# A minibinder on the helical face of a DUF4404 protein

The surface that the binder covers on its target, a DUF4404 domain-containing protein from Thalassospira, is built from helices. A hydrophobic patch lies at its centre, with polar and charged side chains around it.

Target sequence: MSDLTNMIAAAIEAFNTIDAKYQMADINTQAKLSDTRNQAATALVKLRDKQLEQDTSINEADIAEMDQLTAQIKNGAALQKDFADFLGILAKYVAV

Starting binder, 64 residues: QKRRITFAALLDLLAEVPDEPLEDVPAIMEARGYDAAAMPADSLEIAGRYLDRVREVNRRRRAQ

In silico complex, binder last:
């Protein structure tokens, strides 16, 4: 399994965990964070696009950082920070 | 017994049915047991960008 495939799997888990919290948030929180959530979703799409056409070199440490983020999300971090941290990791690989 | 779809599962679904119009995707979701109404409003539009890329790649492969 390639590092790109592993990174996509890690990013999917992180995004799904954040998005589950987002979907359970109240309507005011969702409205406040909708642009940020959509940026994160777009970044995930761009990462999936690379799998369709390109070999992209992935640093294994970034995969580990994504896994650590998933654990932090489950420990009750604020949604805005969760999305920002997700975007910060993916910004190394996709235009954010 | 309808389930919430994750965004990643939505992307996978679109890759499985790349010829389906985006407006028909909610019905396909319901047929597969997902609650289409529970999906955040912008998810389908963003996932549609992925579908456009899948279609573009498929066109290139057919042209070769």
């Amino acid at each position: 399994m390639s590092d790109l495939t592993n990174m996509i799997a890690a990013a999917i888990e992180a995004f799904n965990t954040i998005d589950a919290k987002y979907q359970m948030a109240d309507i005011n929180t969702q409205a406040k964070l909708s642009d940020t959530r959509n940026q994160a979703a777009t970044a995930l799409v761009k990462l999936r696009d690379k799998q369709l056409e390109q070999d992209t070199s992935i640093n294994e440490a970034d995969i580990a950082e994504m896994d650590q983020l998933t654990a932090q999300i489950k420990n009750g971090a604020a949604l805005q920070k969760d999305f920002a941290d997700f975007l910060g990791i993916l910004a190394k690989y996709v235009a954010v | 017994q309808k389930r919430r779809i994750t965004f990643a599962a939505l992307l996978d679904l679109l890759a499985e049915v790349p010829d389906e119009p985006l407006e028909d995707v909610p019905a396909i979701m319901e047929a597969r047991g997902y609650d289409a109404a529970a999906m955040p409003a912008d998810s389908l539009e963003i996932a549609g960008r992925y579908l456009d890329r899948v279609r573009e790649v498929n066109r290139r492969r057919r042209a070769q």

Nothing here is measured: the structures and outcomes are all computational predictions.

The target's patch comprises Ile12, Phe15, Ala41, Leu44 and Val45. Gln23, Arg37 and Asn38 lie toward one end of the site, and Arg48, Asp49, Leu52 and Glu53 toward the other. The binder meets this surface with its first and third helices and the loops preceding them. Each round makes one replacement in the best design so far, called the reference.

## The loops and the edges of the site

Round 1 changes the binder's Arg4 to Phe, and the prediction is essentially unchanged. In the loop before the first helix, arginine hydrogen bonds to the target's Gln23, whereas phenylalanine finds no lasting partner. The binder's Pro40 also loses its contacts, while its Leu11 and Ile46 gain packing on the patch, which may compensate. Arg4 stays.

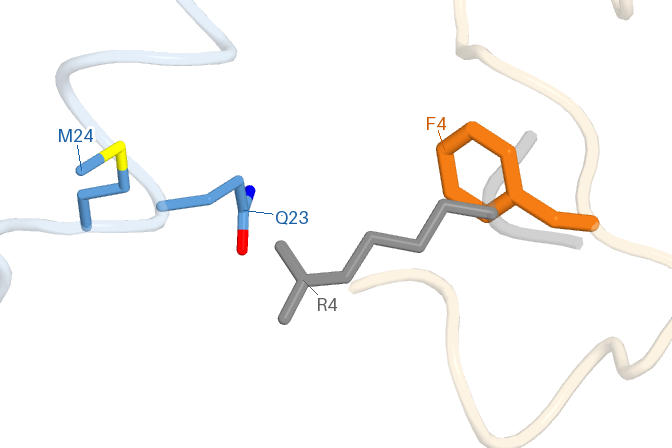
Arg4 to Phe near the target's Gln23 and Met24, with the old side chain in gray, the new one in orange and target residues in blue. Throughout, dashed lines are the polar contacts of just the one model drawn; the text counts only contacts that most of the models share.

In round 2, Pro40 to Ile brings a large predicted loss. This binder proline sits in the loop before the third helix, against the target's Gln23 and Arg37. With isoleucine, the binder cannot be placed reliably. Since the proline's contacts vanish harmlessly in round 1, its restraint of the backbone may matter more than its packing.

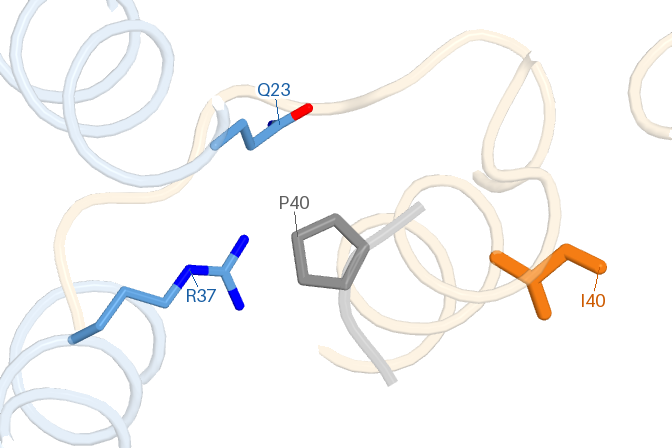
Pro40 to Ile, laid onto the reference pose, beside the target's Gln23 and Arg37.

Round 3, Asp12 to Trp in the binder's first helix, also gives a large predicted loss. Aspartate forms a salt bridge with the target's Arg48, and the variant has no dependable binding arrangement. Either the missing charge or the bulky ring could be responsible.

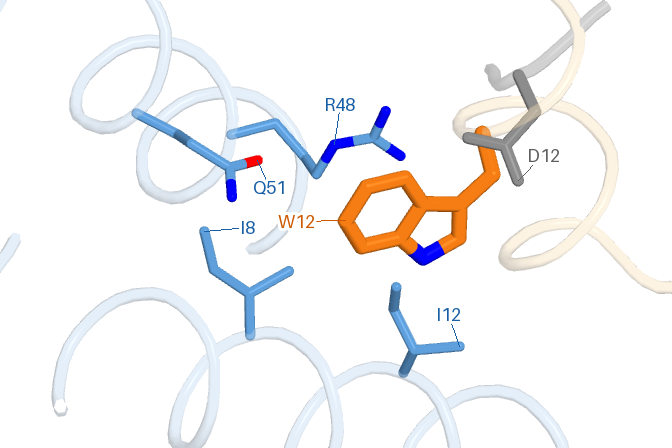
Asp12 to Trp, superimposed on the reference pose, with the target's Ile8, Ile12, Arg48 and Gln51.

Changing the binder's Val57 to Lys in round 4 produces a predicted loss. From the third helix, valine only grazes the target's Leu52 and Glu53. Lysine rests against Leu52 but forms no salt bridge with Glu53. These contacts do not explain the loss, and valine is retained.

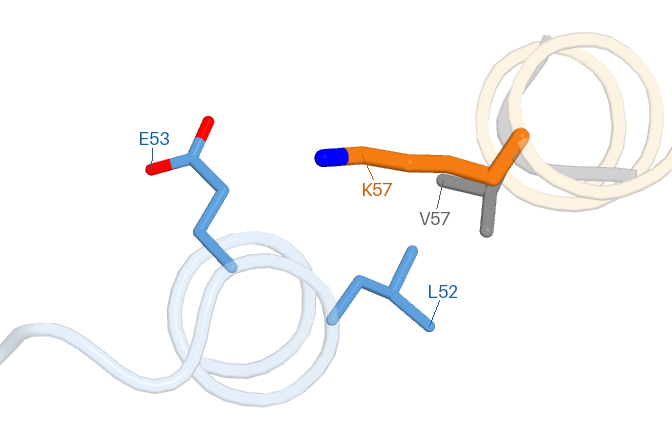
Val57 to Lys beside the target's Leu52 and Glu53.

## The first helix and the central patch

Round 5 takes the binder's Ala8 to Thr, with no appreciable predicted change. Threonine preserves alanine's contact with the target's Ile12 and adds packing and a hydrogen bond to Asn16. A bond at the rim may do little more than replace bonds to water. The reference keeps alanine.

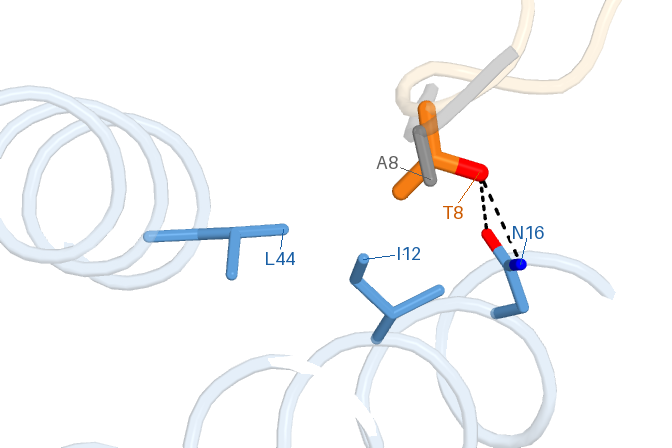
Ala8 to Thr with the target's Ile12, Asn16 and Leu44.

In round 6, the binder's Phe7 to Trp leads to a large predicted loss. Phenylalanine lies in the middle of the patch, touching the target's Phe15, Ala41, Leu44 and Val45. With tryptophan the binder's placement becomes uncertain, suggesting that the larger ring does not fit.

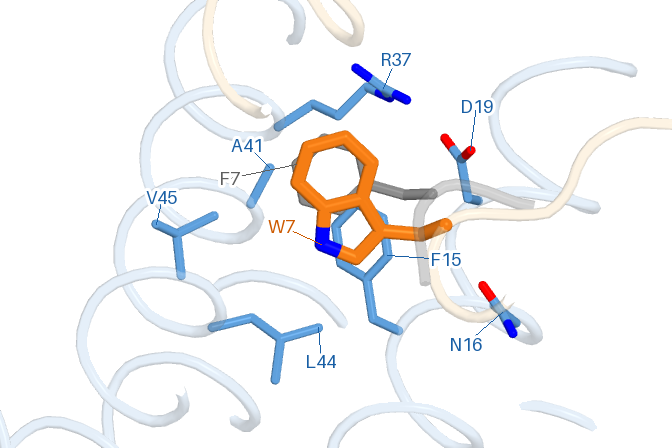
Phe7 to Trp among target residues including Phe15, Ala41, Leu44 and Val45.

Round 7 tries Phe7 to Tyr, and the result is a predicted loss, though smaller than with tryptophan. Again no reliable complex emerges. Tyrosine adds only a hydroxyl, which may crowd the site or be costly to bury. Both results suggest a snug, nonpolar space, and the starting design remains the reference.

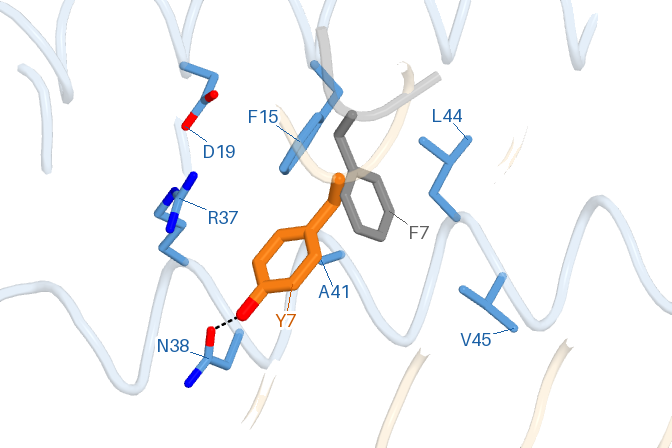
Phe7 to Tyr among target residues including Phe15, Ala41, Leu44 and Val45.

## The third helix and the N-terminal loop

Round 8 changes the binder's Tyr50 to Phe and yields a large predicted gain. In the third helix, tyrosine lies against the target's Val45, Arg48 and Leu52 and hydrogen bonds to Arg48. Phenylalanine keeps that packing without the bond. Elsewhere, the binder's Phe7 loses contact with the target's Leu44, and its Leu11 with Arg48. One interpretation is that valine, leucine and the aliphatic stem of arginine favor a wholly nonpolar ring, the hydroxyl costing more to strip of water than its bond returns. This variant becomes the reference.

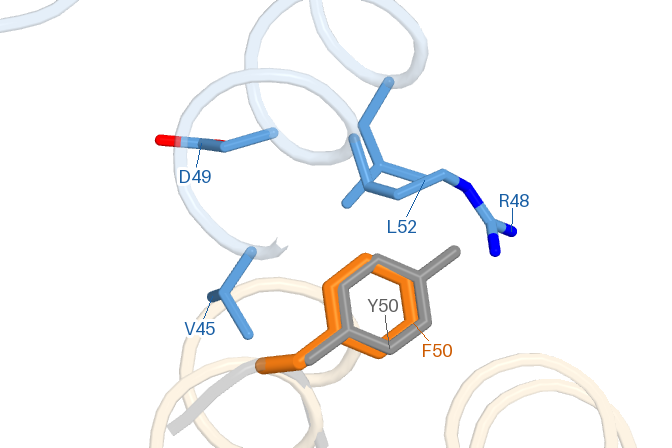
Tyr50 to Phe with the target's Val45, Arg48, Asp49 and Leu52.

With Arg4 to Ile in round 9, the binder suffers a large predicted loss. The hydrogen bond to the target's Gln23 gives way to a glancing contact, and the binder's Ile46 leaves the target's Thr42. Losing the bond is tolerated in round 1, so it is an unlikely cause. Isoleucine branches close to the backbone and may strain the loop.

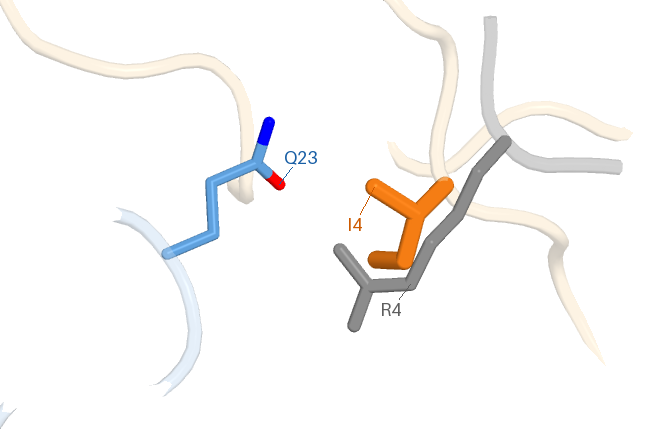
Arg4 to Ile near the target's Gln23.

Round 10, Ser43 to Asp, gives a predicted gain. Near the start of the binder's third helix, serine's hydrogen bond to the target's Arg37 becomes a salt bridge. The charge pairing plausibly outweighs the packing lost between the binder's Thr6 and the target's Asn16, and between the binder's Pro40 and the target's Gln23 and Arg37. Asp43 joins Phe50 in the reference.

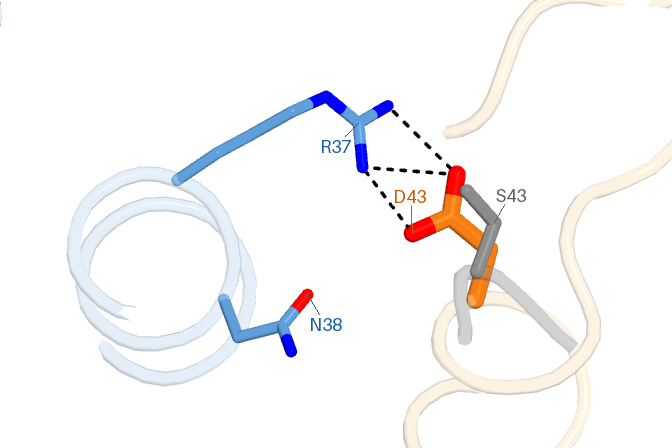
Ser43 to Asp beside the target's Arg37 and Asn38.

In round 11, the binder's Arg53 to Lys makes a further predicted gain. Arginine, later in the same helix, forms salt bridges with the target's Asp49 and Glu53. Lysine bridges only to Glu53, but still lies against Asp49 and now touches Leu52. Its slimmer chain may fit better, even though the binder's Glu56 now sits near the like-charged Glu53 of the target. Lys53 is carried forward.

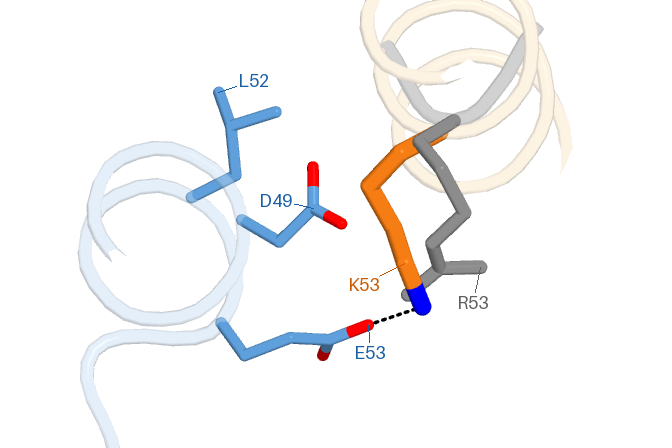
Arg53 to Lys with the target's Asp49, Leu52 and Glu53.

Round 12 takes that Lys53 to Leu, at a large predicted loss. Leucine contacts the target's Asp49, Leu52 and Glu53, and the close approach of like charges disappears, but so does the salt bridge. As both arginine and lysine fare better, this acidic stretch appears to need a positive partner. Lysine stays.

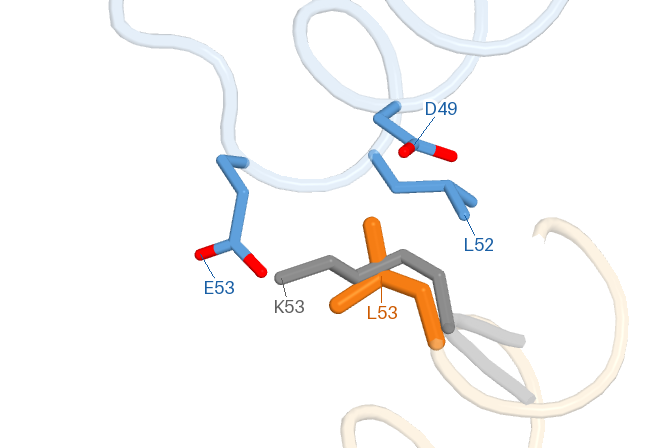
Lys53 to Leu with the target's Asp49, Leu52 and Glu53.

## The two ends of the interface

Changing the binder's Asp42 to Ser in round 13 leaves the prediction about level. At the start of the third helix, aspartate rests against the target's Asn38 and hydrogen bonds to it, whereas serine scarcely reaches it. The binder's Arg4 gains packing on the target's Gln23. The lost contact is perhaps minor or offset, and Asp42 is kept.

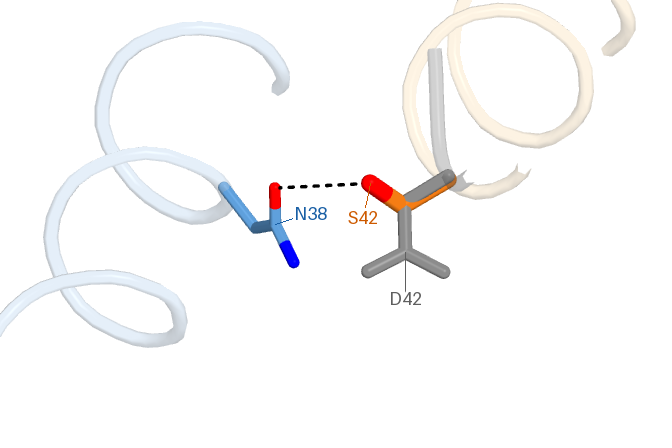
Asp42 to Ser beside the target's Asn38.

Round 14, the binder's Arg4 to Leu, brings neither a predicted gain nor a loss. Leucine gives up the hydrogen bond to the target's Gln23 and makes no persistent contact. Its tolerance supports the idea that shape, more than hydrophobicity, underlies the result with its isomer isoleucine. The reference is unchanged.

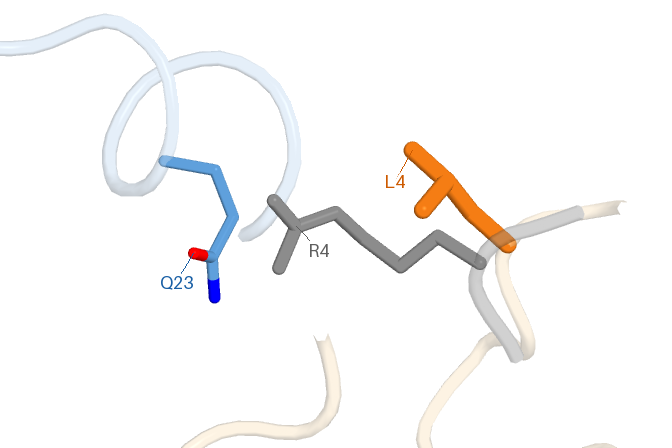
Arg4 to Leu near the target's Gln23.

In round 15, Val54 to Thr in the binder's third helix results in a predicted loss. Valine sits against the target's Leu52, which threonine only brushes. The two are similar in size, so exchanging a methyl for a hydroxyl probably erodes a useful hydrophobic contact.

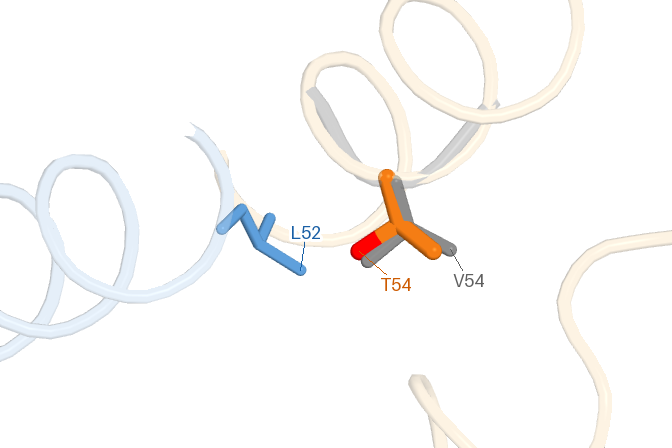
Val54 to Thr beside the target's Leu52.

Round 16 changes the binder's Arg4 to His, with little predicted effect, and arginine stays. Histidine holds no contact in place of the bond to the target's Gln23. The binder's Leu11 and Ile46 gain packing on the target's Leu44 and Val45, respectively, while Ile46 leaves Thr42. That contact also disappears in round 9, so it cannot by itself explain the loss there.

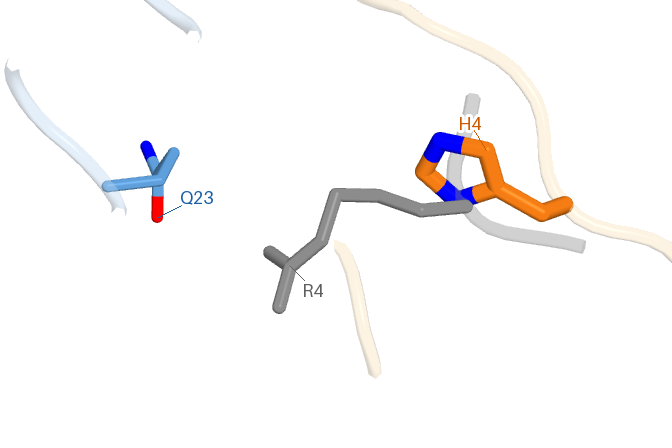
Arg4 to His near the target's Gln23.

## The interface as a whole

The best design carries Tyr50 to Phe, Ser43 to Asp and Arg53 to Lys. It shows a large predicted gain over the start, and its interface is modelled with confidence.

Final binder: QKRRITFAALLDLLAEVPDEPLEDVPAIMEARGYDAAAMPADDLEIAGRFLDKVREVNRRRRAQ

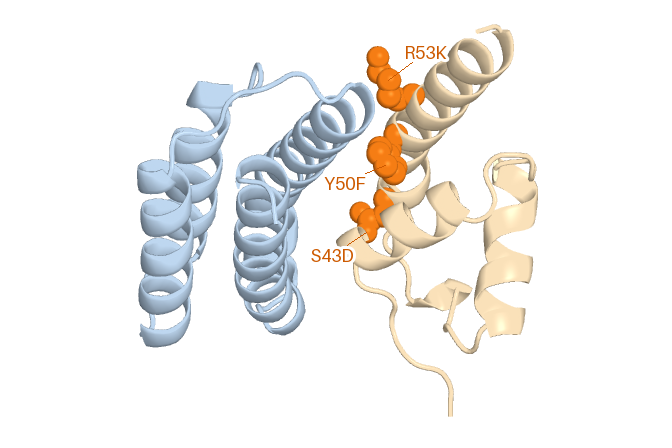
The final complex, with the target in pale blue, the binder in pale orange and the side chains that differ from the start as orange spheres.

The predictions favor a binder with a closely fitted nonpolar centre: Phe7 on the target's Phe15, Ala41 and Val45, Phe50 on its Val45, Arg48 and Leu52, and Val54 on its Leu52. The binder's Leu11 and Ile46 also pack here, though neither is varied. Around the centre, complementary charges are favored, with the binder's Asp43 facing the target's Arg37, its Lys53 facing Glu53 and, less certainly, its Asp12 facing Arg48.

The predictions disfavor a larger ring at binder position 7, hydroxyls at 7, 50 and 54, leucine at 53, lysine at 57, and isoleucine in place of Arg4 or Pro40 in the loops. Peripheral hydrogen bonds from positions 4, 8 and 42 can come or go with little predicted effect, so fit and charge appear to count for more than additional contacts.